# Mutating a Minibinder Against a Roadblock/LAMTOR2 Domain Protein

The target is a Roadblock/LAMTOR2 domain-containing protein from Nitrosopumilaceae. Its binding site is a patch of β-strands bordered by helices and loops, which a 66-residue minibinder faces mainly with its third and fourth helices.

Target sequence: MSVTKSEKYHKLYETIQNLDSKIRFVTIIDYSGRLLFGGQREGVTDYLKPDLQKESLRHAMDAWKLRNKFSDFIGRGKYAIAEYEKLKRITIPLEQDKLIYITCEPQTNHDMLIKSILKLIE

Starting binder sequence: MTAEEIRRLTIRELAALLERISEEKGRGTAWVSYEQLKNMMEDGVEEISPGVHEQFVRQAMQALRQ

Predicted complex (target, then binder):
Amino acid sequence: MSVTKSEKYHKLYETIQNLDSKIRFVTIIDYSGRLLFGGQREGVTDYLKPDLQKESLRHAMDAWKLRNKFSDFIGRGKYAIAEYEKLKRITIPLEQDKLIYITCEPQTNHDMLIKSILKLIE
Amino acid sequence: MTAEEIRRLTIRELAALLERISEEKGRGTAWVSYEQLKNMMEDGVEEISPGVHEQFVRQAMQALRQ
């Protein structure tokens, strides 16, 4: 990834993190499984060990590969959310081949956050 | 290890540090940071912008504190 592309994803990461202080973790991945840019908010405790973190990212990618097959019939997928007792996971397609993967606190107003992100990446 | 010491690391050294933290301390987000740097090195990136560099430094510091 070139210096210009890493700066692009760094700016996107910063902008997303600044949308809501309840965001825990943001990363941008491509469908080949490459982690493009992201990170944890300072002071936030990791819940997942490396193996499970990798599985969670792969699951998100695989789910969106399937959802994208439906686009010719029901339109482009916009976001997905999974709510757990200790966090919410939000995934949002970016460009044609990338995914924004976010975790946030359970108290997050996810409707407002998702709306803001969709507007940002329009 | 201090933030200043981490800032002086090369990209290779910083990636090695993040890999070690992810393995030894079981930090999923350190693994994410390691994979990002590894991908950059595989793509031939030898320099990263100061803002991107500082983000990796912060991730390493956070992972070491826990």

All structures and binding outcomes here are computed predictions, with no measurements behind them. Each round mutates the current lead, the best design so far.

## Round 1: N39M

Binder Asn39, in helix 3, rests against target Arg34 and hydrogen-bonds with it and with the Leu35 backbone. The binder with N39M is predicted to match the current lead, which stays in place. Methionine touches both residues without either hydrogen bond, suggesting that nonpolar contact can substitute here.

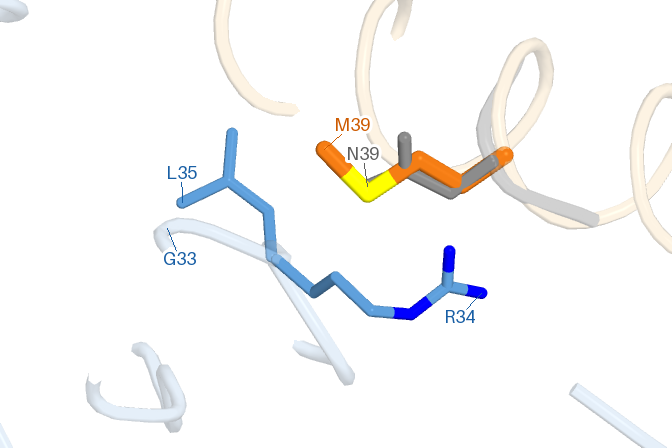
N39M, with the old side chain in gray, the new one in orange, and target Gly33, Arg34 and Leu35 in blue. Throughout, dashed lines are the polar contacts of just the one model drawn; the discussion ignores those that don't recur across predictions.

## Round 2: N39E

The same Asn39, beside target Arg34 and Leu35, now becomes glutamate. Introduced into the binder, N39E compromises the predicted affinity and is set aside. No reliable binding arrangement emerges. Despite the nearby arginine, another negative charge may sit poorly among the binder's own Glu35, Glu42 and Asp43.

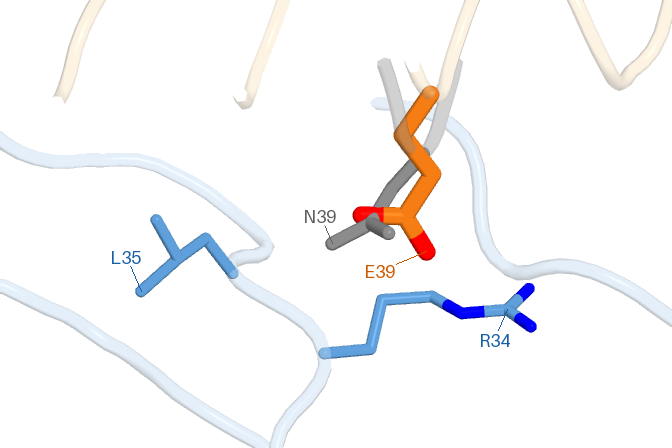
N39E beside target Arg34 and Leu35.

## Round 3: Q36W

Binder Gln36, in helix 3, lies across target Leu35, Phe37 and Gly38 and hydrogen-bonds to the Gly38 backbone. Against the current lead, Q36W is computed to be weaker and is dropped. Its placement on the target is uncertain, but the rigid indole is plausibly too bulky to fit between helix and strand.

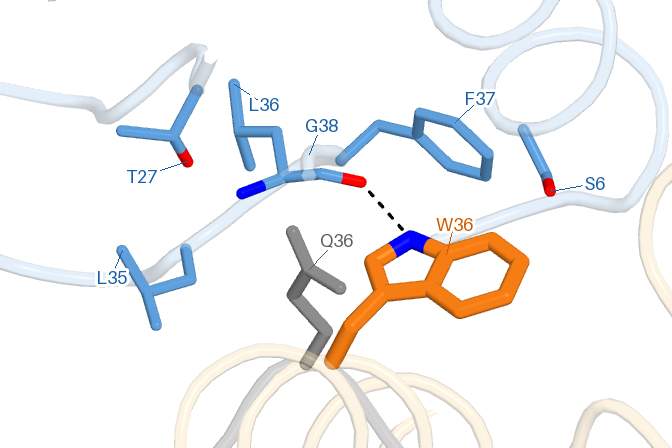
Q36W with target Ser6, Thr27 and Leu35 through Gly38.

## Round 4: T29N

Early in helix 3, binder Thr29 touches target Phe25, Gln40 and Asp46, hydrogen-bonding to the last. T29N is expected to make the binder neither tighter nor looser than the current lead, so threonine stays. Asparagine contacts target Gly39 and Gln40 and bonds to the Gln40 backbone, while binder Gln59 loses its hold on those residues. The gains and losses may cancel.

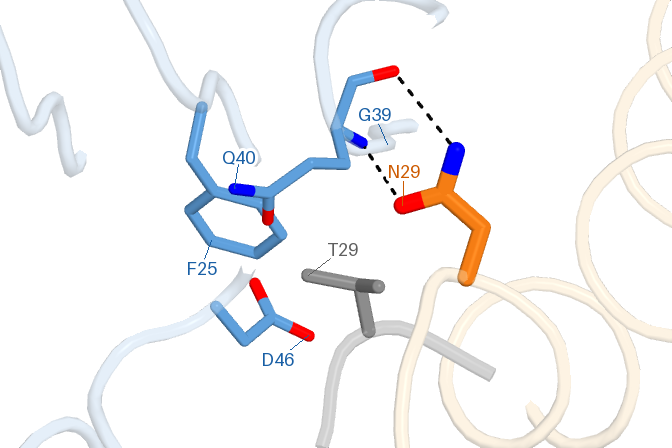
T29N among target Phe25, Gly39, Gln40 and Asp46.

## Round 5: S22A

Binder Ser22, in helix 2, only grazes target Pro50. The binder with S22A matches the current lead in predicted affinity and is not kept. Alanine's contact is just as marginal, so this position probably contributes little.

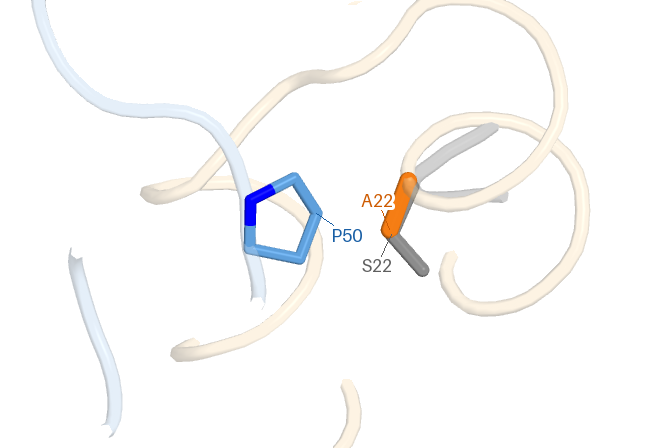
S22A near target Pro50.

## Round 6: N39H

Histidine now replaces binder Asn39, the partner of target Arg34 and Leu35. Introduced into the binder, N39H conserves the computed affinity, and the lead is unchanged. The ring retains contact with Arg34 and the hydrogen bond to the Leu35 backbone, apparently serving as a largely neutral stand-in for the amide.

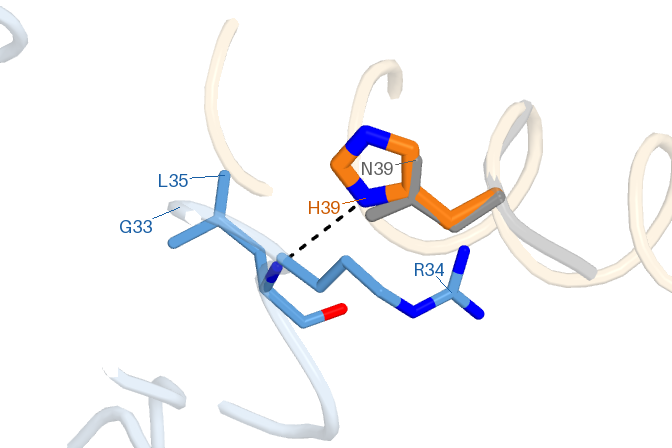
N39H with target Gly33, Arg34 and Leu35.

## Round 7: E35M

Binder Glu35, in helix 3, leans against target Leu35. Compared with the current lead, E35M is predicted to be equivalent and is not adopted. Methionine touches the same leucine and nothing new, which may explain why its greater hydrophobicity brings no benefit.

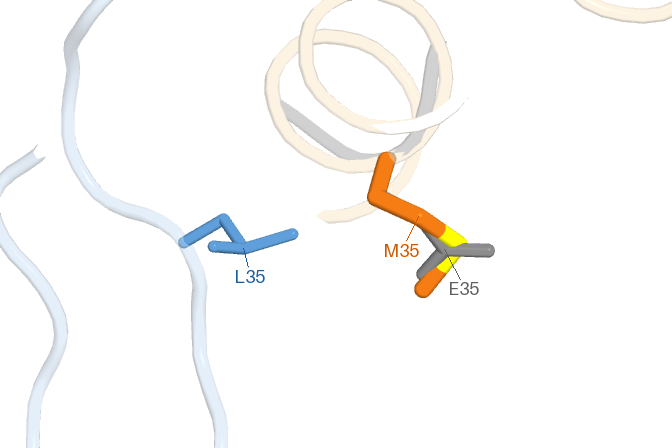
E35M next to target Leu35.

## Round 8: W31Q

Binder Trp31, in helix 3, spans target Leu35 and the helical residues Pro50, Gln53, Lys54 and Leu57. W31Q is expected to make a looser binder than the current lead, so tryptophan remains. The variant has no dependable modelled position. A smaller, polar side chain probably cannot replace the indole's broad nonpolar surface.

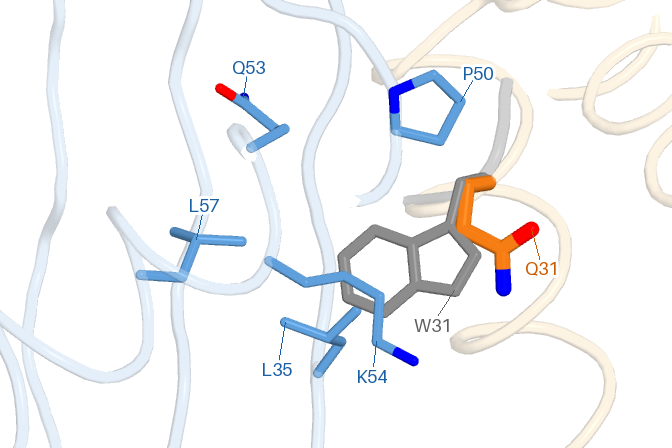
W31Q with target Leu35, Pro50, Gln53, Lys54 and Leu57.

## Round 9: E42F

Binder Glu42, late in helix 3, forms a salt bridge with target Arg34. The binder with E42F is predicted to underperform the current lead and is discarded. Its contacts cannot be assigned with confidence, but phenylalanine cannot form a salt bridge, and that loss is a reasonable explanation.

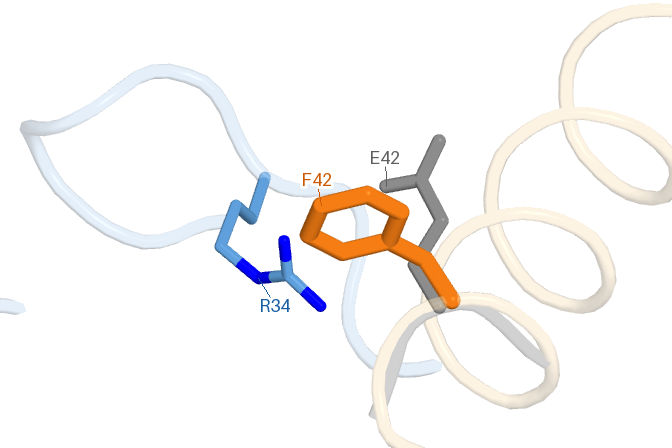
E42F near target Arg34, with the variant superimposed on the earlier design's pose.

## Round 10: R27N

Binder Arg27, in the loop before helix 3, brushes target Asp46, Leu48 and Pro50. Introducing R27N conserves the predicted affinity, and the lead stands. Asparagine still lightly touches Asp46 and Pro50, suggesting that arginine's length and charge are dispensable.

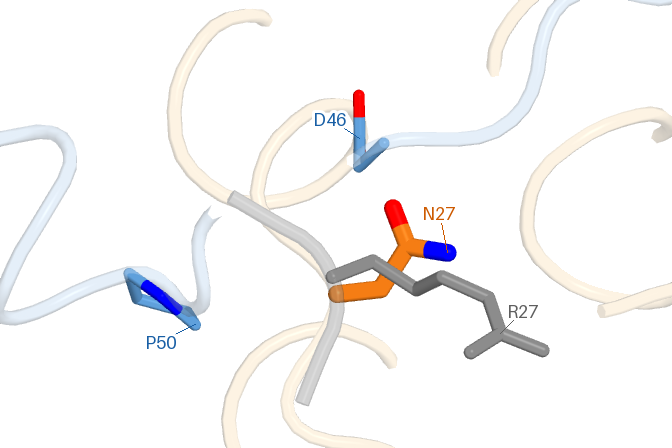
R27N near target Asp46 and Pro50.

## Round 11: Q55H

Binder Gln55, in helix 4, contacts target Tyr13 and Phe37 and hydrogen-bonds to the tyrosine. Against the current lead, Q55H is computed to be far stronger, and it becomes the new lead.

Histidine keeps both aromatic neighbors but hydrogen-bonds to the target Gly38 backbone instead. Elsewhere, binder Gln36 gains a hydrogen bond to target Thr27, while binder Phe56 and Gln66 meet target Phe37 and Thr45, respectively. A flat ring bearing polar nitrogens probably suits a site that offers both aromatic surfaces and an available strand backbone.

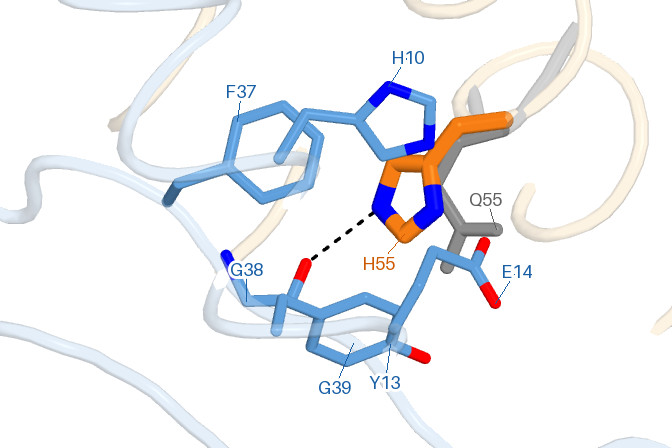
Q55H among target His10, Tyr13, Glu14, Phe37, Gly38 and Gly39.

## Round 12: G28A

At the start of helix 3, the backbone of binder Gly28 hydrogen-bonds to target Asp46 and the Leu48 backbone. G28A is expected to make a tighter binder than the current lead and is carried forward with Q55H.

Alanine keeps the Asp46 bond and nestles against target Asp46 and Gln53. The Leu48 bond disappears, as does some packing by binder Thr29 and Val32. The methyl group may more than compensate by filling a small space and stabilizing the helix.

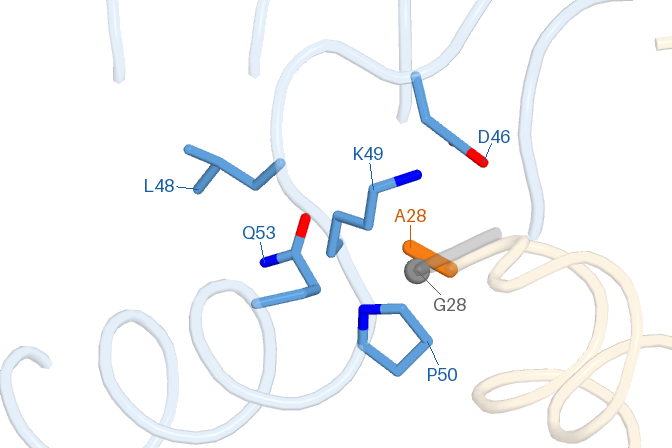
G28A with target Asp46, Leu48, Lys49, Pro50 and Gln53.

## Round 13: R27S

In this lead, binder Arg27 makes only glancing contact with target Asp46 and Pro50. The binder with R27S is predicted to outbind the current lead and replaces it. Serine's contacts are equally faint, although binder Gln62 gains a hydrogen bond to the target Gly43 backbone. That bond also appears with R27N, without benefit, so the contacts do not explain the improvement.

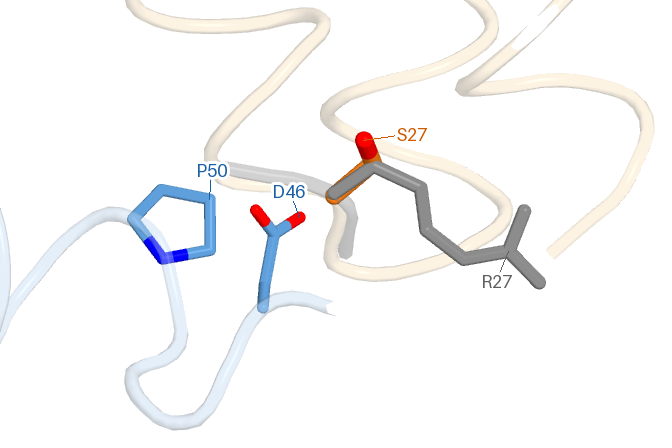
R27S beside target Asp46 and Pro50.

## Round 14: A28L

Binder Ala28 sits against target Asp46 and Gln53. Introduced into the binder, A28L severely compromises the predicted affinity, so alanine stays. Leucine reaches target Phe25 and still touches Gln53, but neighboring binder Thr29 loses its hydrogen bonds to target Asp46. The larger side chain probably pushes this end of the helix out of place, a cost that new hydrogen bonds to target Gln40 do not offset.

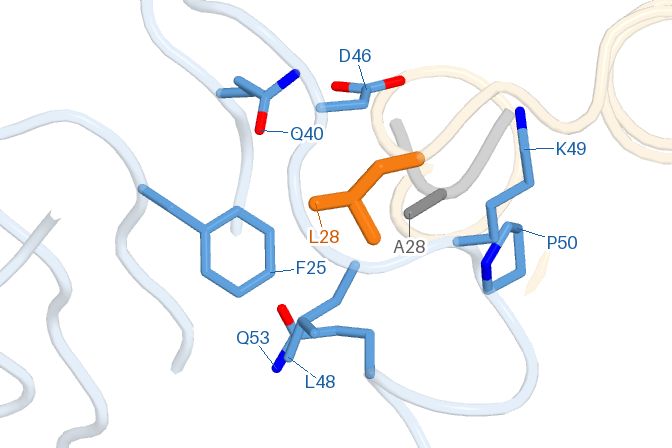
A28L with surrounding target residues, including Phe25, Gln40, Asp46 and Gln53.

## Round 15: Q36I

Binder Gln36 still contacts target Leu35, Phe37 and Gly38, with a hydrogen bond to the Gly38 backbone. Compared with the current lead, Q36I is computed to be stronger and is kept.

Isoleucine gives up the hydrogen bond but extends the packing to target Leu36. Binder Met40 also gains contact with target Ser6, while binder Glu35 leaves target Leu35. Taken with Q36W, this suggests that the largely hydrophobic patch prefers a nonpolar side chain of moderate size.

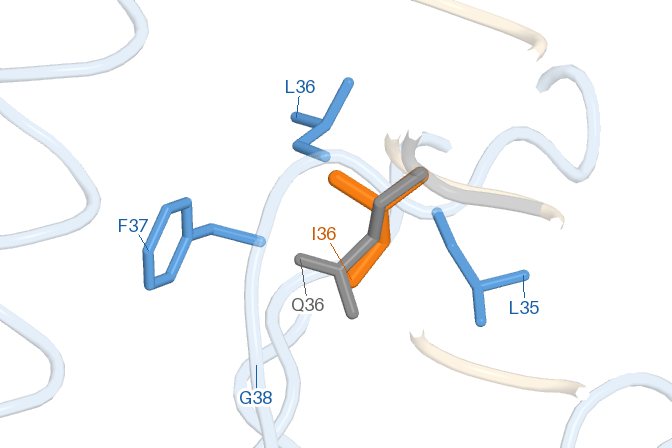
Q36I against target Leu35, Leu36, Phe37 and Gly38.

## Round 16: V32Y

Binder Val32, in helix 3, contacts target Phe25 and Leu35. V32Y is expected to make a looser binder than the current lead and is not retained. Tyrosine keeps both contacts, reaches target Gly39 and Gln40, and hydrogen-bonds to the Gln40 backbone. However, binder Thr29 loses its contact with Gln40, hinting that crowding outweighs the added interactions.

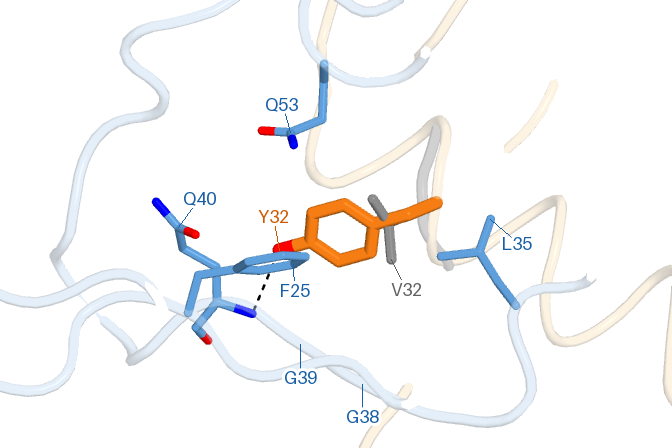
V32Y among target Phe25, Leu35, Gly38, Gly39, Gln40 and Gln53.

## The design with R27S, G28A, Q36I and Q55H

The best design overall carries these four mutations. It is predicted to bind far better than the starting binder, and its interface is modelled with confidence.

Final binder sequence: MTAEEIRRLTIRELAALLERISEEKGSATAWVSYEILKNMMEDGVEEISPGVHEHFVRQAMQALRQ

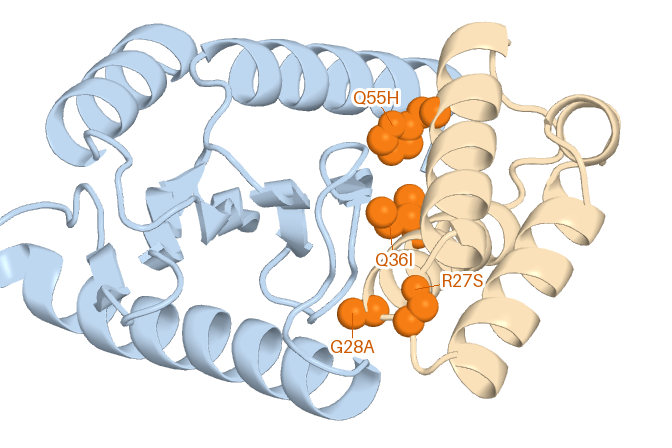
The whole final complex, with the target in pale blue, the binder in pale orange, and the side chains that differ from the start as orange spheres.

## What this target wants from a binder

The predictions favor a closely fitted hydrophobic face on binder helix 3: a large aromatic at position 31 against the target helix bearing Pro50 and Leu57, and compact branched side chains at 32 and 36 over target Phe25 and Leu35 through Gly38. Alanine is preferred at binder position 28, and serine at 27, though the reason for serine is unclear. On helix 4, histidine at 55 gives the largest predicted gain, meeting target Tyr13, Phe37 and the Gly38 backbone.

Polar contacts surround this core. Binder Asp43 pairs with target Arg34, and binder Arg58 and Arg65 pair with target Glu42, although no round tests these positions. The predictions also favor glutamate over phenylalanine at binder position 42, even though its salt bridge is absent from the final model.

The changes to avoid, according to the predictions, are extra bulk at binder positions 28, 32 and 36, an acidic side chain at 39, and loss of the ring at 31. Added contacts appear to help only when the side chain fits the space available.